# Nanobody design against bacterial DNA-3-methyladenine glycosylase II

Target sequence: MKDKILKFEKKEFHSICNQLFQKDRGLHSIFIKHGYPPFWSRKPNFETLVHIILEQQVSLASAKAALAKLKNKIGSVTAPKILLLSDIELRECYFSRQKTSYVRDLAKFVLSKRLLTIA

Starting nanobody, numbered sequentially like the target: QVQLVESGGGLVQAGGSLRLSCAASRRISSFKAMAWFRQAPGKEREFVAKILIEYGITTYGDSVKGRFTISRDKGKNTVYLQMDSLKPEDTAVYYCAATKESGTDVSPSAFAYWGQGTQVTVSS

Backbone model:
Amino acid sequence: MKDKILKFEKKEFHSICNQLFQKDRGLHSIFIKHGYPPFWSRKPNFETLVHIILEQQVSLASAKAALAKLKNKIGSVTAPKILLLSDIELRECYFSRQKTSYVRDLAKFVLSKRLLTIA
Amino acid sequence: QVQLVESGGGLVQAGGSLRLSCAASRRISSFKAMAWFRQAPGKEREFVAKILIEYGITTYGDSVKGRFTISRDKGKNTVYLQMDSLKPEDTAVYYCAATKESGTDVSPSAFAYWGQGTQVTVSS
């Protein structure tokens, strides 16, 4: 079974973010304080949400390196693939404990909404 | 004391199907993952399929992808391996395994609990 790259339409992206904010105040703080960095110029997909989380508290270059490390490990960044990774495997991709928690919460939310059927 | 007991093995003609079961002596929700391995005579134990118990997310070995399906039933404390389009090369002892640790490692050393195995023989 092939993994699908999860994509959102702009309207759907905002709705997903708003629903996520209601469930997790840490993620709410991240997206409110930093906005959606240039959210209008970024592709509205699961990888973008992970990238935004990785940008917290570090330089943009560090976040880009972490995302690259993750993609080298798992290929496409999808909710099921994120949930397969251990704490150690994510730490090897430069994830802090807090970022690991946020990314797992995001992945669980996305999987529960069955967004894997949306391209 | 964790015990895993496989069943459903047997003799089947090439192209046929079998369904293996692995019954656990404890609730399977106590494990992070359960898996099937197989070992043909003179060969090392080969990863077949894994399922994350909480999420139902599955991973397959390349040689069985598209033909085999792993599933679980938490209520029956059982993991299944549905084997379709069987080939003589699938002949092996099939082992159920479990782990309480997460991760992508699918080597036998990643799994702490093992069943005794069930023989599957596919005739040409």
């Amino acid at each position: 079974m092939k993994d699908k790259i999860l994509k959102f339409e702009k309207k759907e992206f905002h709705s997903i973010c708003n629903q996520l904010f209601q469930k997790d105040r840490g993620l709410h703080s991240i997206f409110i304080k930093h906005g959606y960095p240039p959210f209008w110029s970024r592709k509205p997909n699961f990888e973008t949400l992970v990238h935004i989380i990785l940008e917290q508290q570090v330089s943009l270059a560090s976040a880009k390196a972490a995302l690259a490390k993750l993609k080298n490990k798992i290929g496409s960044v999808t909710a099921p693939k994120i949930l397969l990774l251990s704490d150690i495997e994510l730490r090897e991709c430069y994830f802090s404990r807090q970022k690991t928690s946020y990314v797992r919460d995001l992945a669980k939310f996305v999987l529960s909404k069955r967004l894997l059927t949306i391209a | 004391q964790v015990q895993l007991v496989e069943s459903g093995g047997g003799l089947v003609q090439a192209g046929g199907s079998l369904r293996l079961s692995c019954a656990a002596s404890r609730r399977i929700s106590s494990f992070k993952a359960m898996a099937w391995f197989r070992q043909a005579p003179g060969k090392e134990r080969e990863f077949v399929a894994k399922i994350l118990i909480e999420y139902g997310i599955t991973t397959y070995g390349d040689s069985v992808k598209g033909r085999f399906t792993i599933s679980r039933d938490k209520g029956k404390n059982t993991v299944y391996l549905q084997m379709d389009s069987l080939k003589p090369e699938d002949t092996a002892v099939y082992y159920c395994a479990a782990t309480k640790e997460s991760g992508t490692d699918v080597s036998p050393s990643a799994f702490a609990y093992w069943g005794q195995g069930t023989q599957v023989t596919v005739s040409s």

All structures and binding effects described here are computed predictions, not measurements.

## Round 1: L52E + S102R

With L52E in CDR2 and S102R in CDR3, the nanobody is predicted to bind far more tightly. Ser102 only rested against the target's Ser86. Arg102 keeps that contact, reaches Leu85 and Arg104, and hydrogen-bonds to the Leu83 backbone, despite the nearby positive charges of target Arg104 and Lys108. Glu52 meets target Leu84 as the leucine did, and binder Tyr55 gains Leu111. The arginine's reach is a plausible explanation, although its effect cannot be separated from the glutamate's. Both enter the parent sequence.

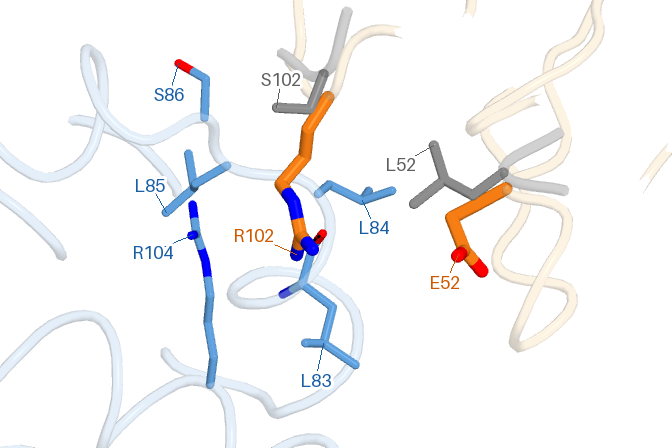
S102R and L52E near target Leu83 to Ser86 and Arg104, with old side chains gray, new ones orange and target residues blue. The close-ups each come from a single predicted structure, whose polar contacts are dashed; the text goes by what most predictions agree on, which may be fewer bonds.

## Round 2: Y55I + D105N

The Y55I + D105N variant scores far below the parent sequence and cannot be placed reliably on the target. In the parent, Tyr55 lies against target Leu83, Lys108 and Leu111, while Asp105 in CDR3 only grazes Glu89. Isoleucine may be too short to replace the ring, though the asparagine could also contribute.

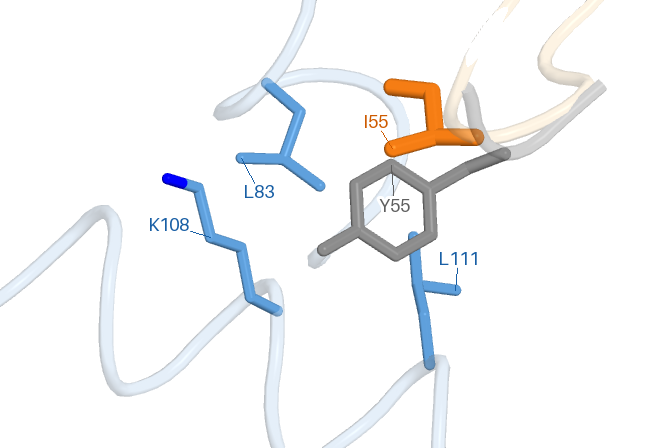
Y55I laid onto the parent's pose, beside target Leu83, Lys108 and Leu111.

## Round 3: Y55F + R102E

Combining Y55F with R102E makes the modelled interaction much weaker, and no dependable binding mode emerges. Glutamate might seem a natural partner for target Arg104 and Lys108, but its side chain cannot donate a hydrogen bond to the Leu83 backbone as arginine can. Tyr55 loses its hydroxyl at the same time, so the cause is uncertain.

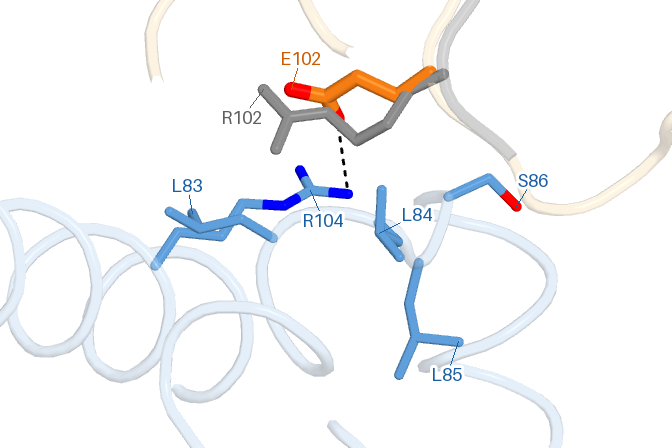
R102E with target Leu83 to Ser86 and Arg104.

## Round 4: I57F + T104K

I57F + T104K is predicted to be very damaging, leaving the nanobody's position unresolved. Ile57 in CDR2 sat against the target's nonpolar Pro80, Leu83 and Leu84. Thr104 touched Leu84 and Leu85 and hydrogen-bonded to Glu89. Lysine could in principle pair with that glutamate, but its charge may suit the leucines poorly, or the rigid phenylalanine may not fit.

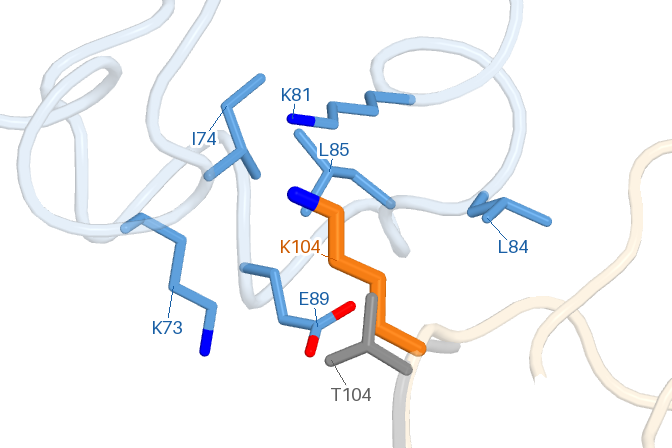
T104K superimposed on the parent's pose, among target Lys73, Ile74, Lys81, Leu84, Leu85 and Glu89.

## Round 5: G56A + T104W

G56A + T104W scores above the parent sequence. Trp104 gives up the threonine's side-chain hydrogen bond to target Glu89 but keeps the one from its backbone. It spreads across Lys73, Ile74, Lys81, Leu84 and Leu85, and adds a backbone-to-backbone hydrogen bond with Leu84. An indole is well suited to covering aliphatic residues and the hydrocarbon stems of lysines. Position 56 makes no lasting target contact before or after, though alanine could influence the shape of CDR2. Both replacements are carried forward.

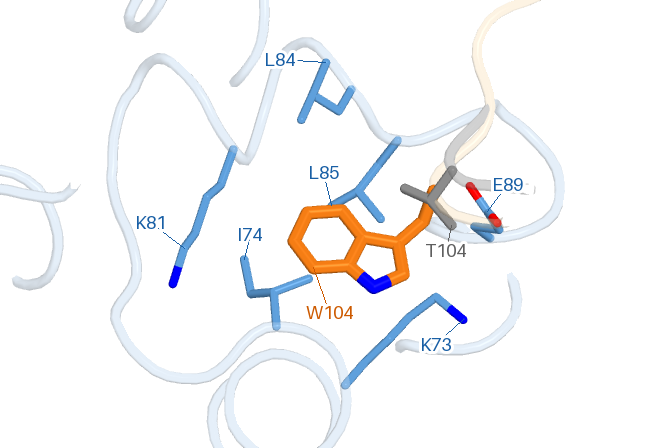
T104W against target Lys73, Ile74, Lys81, Leu84, Leu85 and Glu89.

## Round 6: R102K + G103I

A nanobody carrying R102K + G103I is predicted to bind far more weakly, with no convincing placement. Lysine preserves the charge at 102, whereas isoleucine adds a branched side chain where Gly103 formed a main-chain hydrogen bond with target Leu84. Crowding at that close approach is a reasonable suspicion.

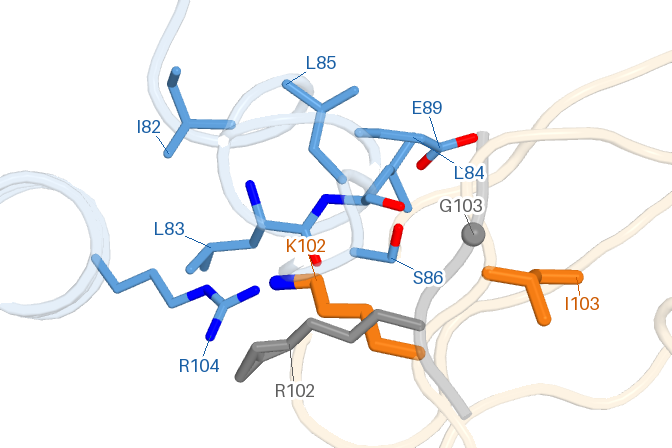
R102K and G103I overlaid on the parent's pose, near target Ile82 to Ser86, Glu89 and Arg104.

## Round 7: Y55F + I57L + T59I

The CDR2 replacements Y55F + I57L + T59I score far below the parent sequence. Phe55 keeps the tyrosine's partners, and Leu57 holds target Pro80 and Leu83 while trading Leu84 for Leu111. Ile59 settles against Leu84, which the threonine only brushed, and the backbone of binder Asp105 gains a hydrogen bond to Glu89. These contacts do not explain so large a drop.

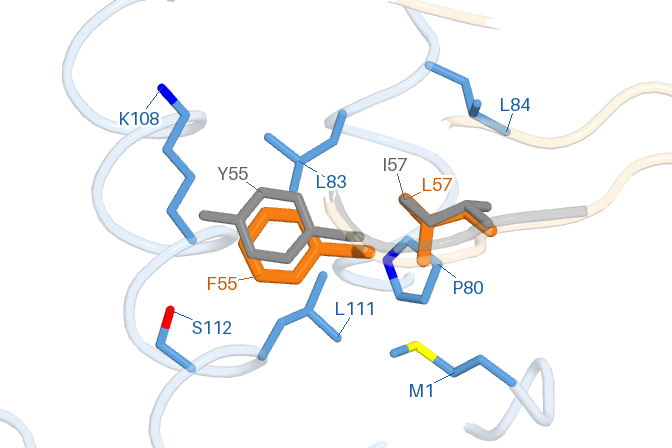
Y55F and I57L beside target Pro80, Leu83, Leu84, Lys108 and Leu111.

## Round 8: R102Y + G103V + W104R

Rewriting CDR3 with R102Y + G103V + W104R greatly weakens the modelled interaction, and the complex has no trustworthy arrangement. The variant removes the arginine beside target Arg104, again puts a branched residue at 103, and swaps the indole covering Ile74, Leu84 and Leu85 for a charged group. Any of these could be responsible.

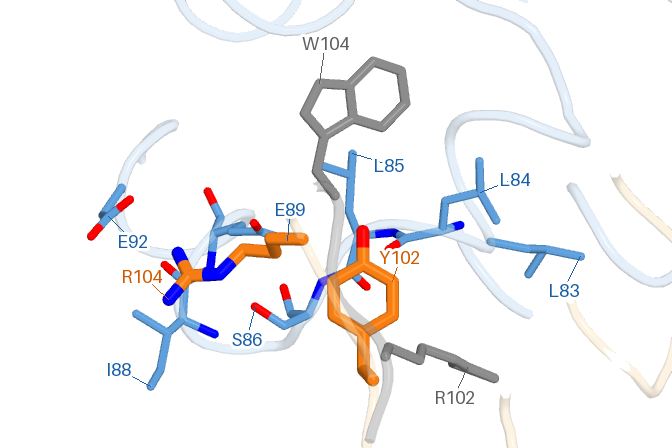
W104R and R102Y laid onto the parent's pose, near target Leu83 to Ser86, Ile88, Glu89 and Glu92.

## Round 9: E52L + I57V

E52L + I57V is predicted to be highly damaging, and the docking becomes uncertain. Valine shortens the side chain that met target Pro80, Leu83 and Leu84. Leucine, the starting residue at 52, looks a better chemical match for Leu84 than glutamate, yet restoring it does not rescue this variant. Glu52 may therefore matter more than its modest contact suggests, or position 57 may need isoleucine's full length.

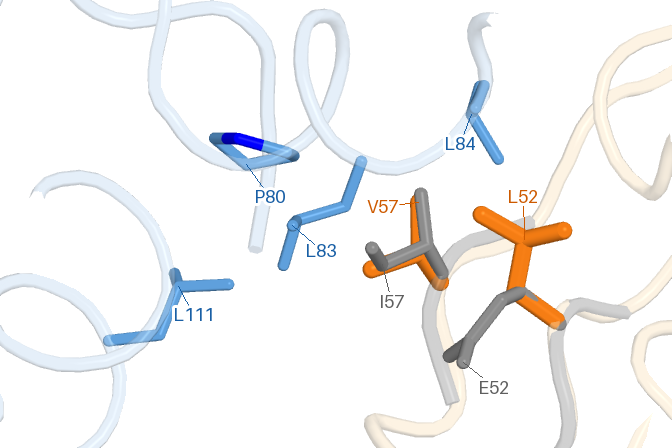
I57V and E52L on the parent's pose, with target Pro80, Leu83, Leu84 and Leu111.

## Round 10: A33L + T59V + G103S

The modelled interaction gets stronger with A33L + T59V + G103S. Leu33 in CDR1 just reaches target Leu84, where alanine had no steady partner. Val59 finds the nonpolar Met1, and Ser103 preserves the glycine's backbone bond with Leu84. Around them, binder Arg102 shifts from Ser86 toward Leu83, Asp105 gains a backbone hydrogen bond to Glu89, and Glu52 eases off Leu84. The benefit may come from several small adjustments, and all three replacements join the parent sequence.

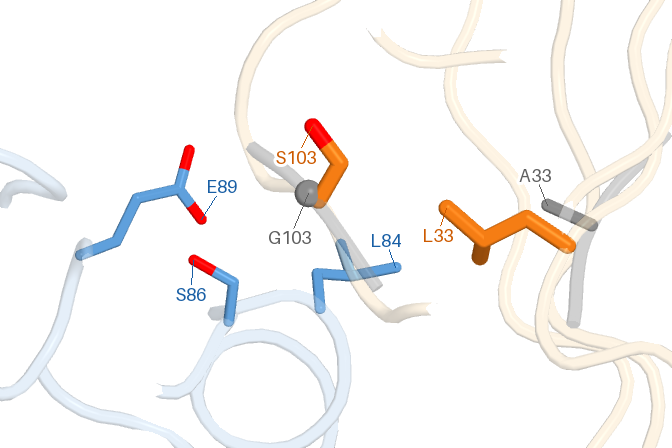
G103S and A33L with target Leu84, Ser86 and Glu89.

## Round 11: R102K + S103A

R102K + S103A scores below the parent sequence. Lys102 still hydrogen-bonds to the target's Leu83 backbone, though its side-chain contact moves from Leu83 to Ser86. Ala103 keeps the bond with Leu84, and binder Trp104 gains one to the Lys73 backbone, so the contacts give no clear reason for the decline. Because lysine allows a defined complex here, isoleucine becomes the likelier problem in round 6.

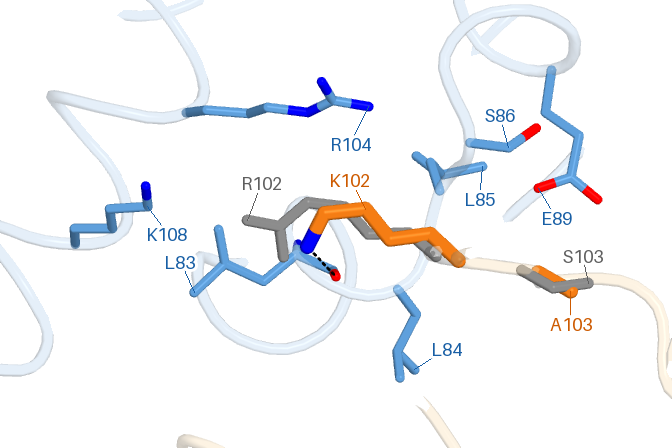
R102K and S103A near target Leu83 to Ser86, Glu89, Arg104 and Lys108.

## Round 12: E52D + V59I

Weaker binding is predicted for E52D + V59I. Glu52 skimmed target Leu83 and Leu84, and the shorter aspartate skims only Leu84. Ile59 lies against Leu84 in place of the valine's Met1. In CDR3, Asp105 loses its bond to Glu89, while Arg102 regains Ser86 and Trp104 bonds to the Lys73 backbone. The lost contacts perhaps outweigh the new ones.

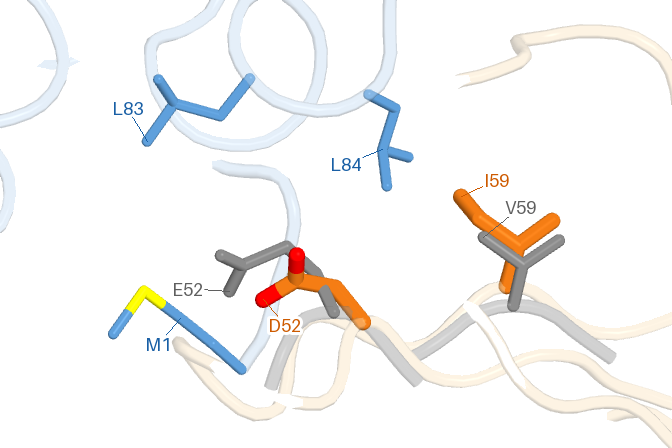
V59I and E52D beside target Met1, Leu83 and Leu84.

## Round 13: I57W + T58L

The I57W + T58L pair scores far below the parent sequence. Trp57 retains target Pro80 and Leu84 but leaves Leu83 and extends to the charged Lys2 and Asp3. Leu58 loses the threonine's faint contact with Met1, and binder Tyr55 loses Lys108, although Glu52 returns to Leu84. The indole may be too bulky for this site, disturbing its neighbour at 55.

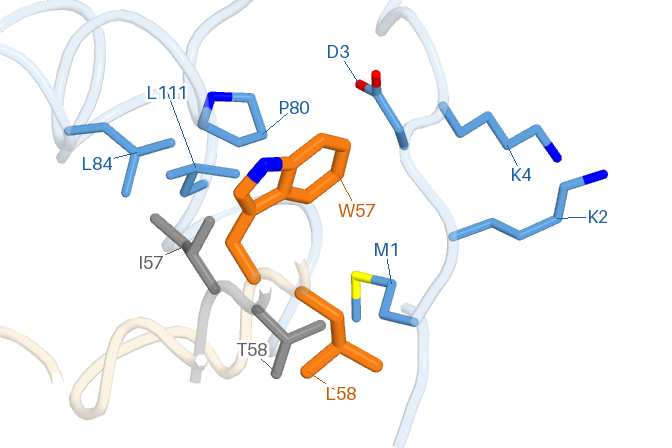
I57W and T58L near target Met1 to Lys4, Pro80, Leu84 and Leu111.

## Round 14: Y55F + I57F + R102V

With Y55F + I57F + R102V, predicted binding is much weaker and no reliable complex forms in the model. All three positions touched target Leu83, and valine's side chain cannot reproduce the arginine's hydrogen bond to it. Each phenylalanine has already appeared in a low-scoring variant, but never alone.

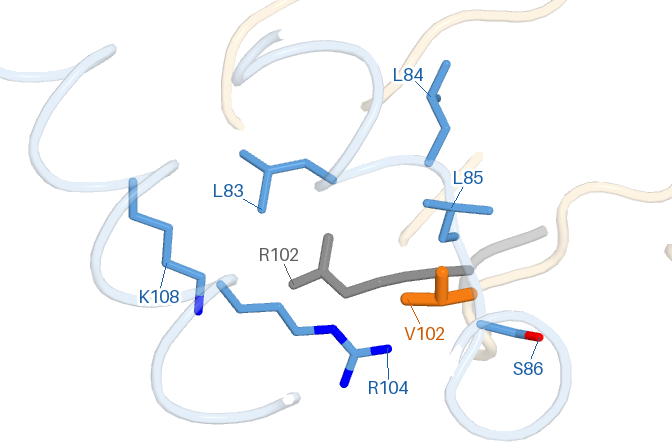
R102V overlaid on the parent's pose, with target Leu83 to Ser86, Arg104 and Lys108.

## Round 15: R102S + W104T

Restoring the starting residues through R102S + W104T weakens the modelled interaction. Ser102 hydrogen-bonds to the target's Leu83 backbone and touches Leu84, but no longer reaches Leu85 or Arg104. Thr104 recovers its side-chain bond to Glu89 while giving up the tryptophan's surface from Lys73 to Leu85, and binder Asp105 loses its bond to Glu89. The large side chains seem valuable as a pair for the surface they cover.

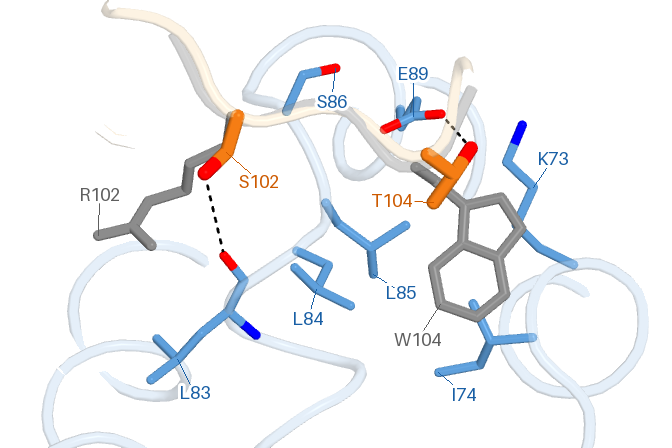
W104T and R102S with target Lys73, Ile74, Leu83 to Ser86 and Glu89.

## The final design

The best design is that of round 10, carrying A33L + L52E + G56A + T59V + S102R + G103S + T104W. Its interface is modelled with confidence, and it is predicted to bind far more tightly than the starting nanobody.

Final sequence: QVQLVESGGGLVQAGGSLRLSCAASRRISSFKLMAWFRQAPGKEREFVAKIEIEYAITVYGDSVKGRFTISRDKGKNTVYLQMDSLKPEDTAVYYCAATKERSWDVSPSAFAYWGQGTQVTVSS

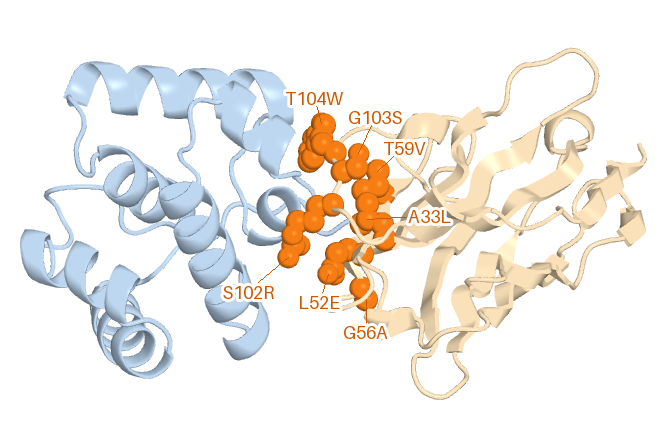
The final complex, with the target pale blue, the binder pale orange and side chains that differ from the start as orange spheres.

## What this target wants from a binder

The predictions favor covering the target's nonpolar surface around Leu83, Leu84 and Leu85 while hydrogen-bonding to its exposed backbone. In CDR3, that means a long hydrogen-bond donor at 102, preferably arginine, and a small residue such as serine at 103, where the backbone approaches Leu84. Tryptophan at 104 covers Ile74 and the neighbouring leucines and lysines, and the backbones of 104 and 105 engage Glu89.

In CDR2, the predictions favor Tyr55 against Leu83, Lys108 and Leu111, Ile57 against Pro80, Leu83 and Leu84, and Val59 beside Met1. Glutamate at 52 is worth retaining, although its contacts do not show why.

They disfavor branched residues at 103, replacing Tyr55, and reshaping Ile57. Simple charge matching, with glutamate at 102 or a basic residue at 104, also fares poorly. Every replacement was tested alongside others, so these preferences remain inferences from combinations.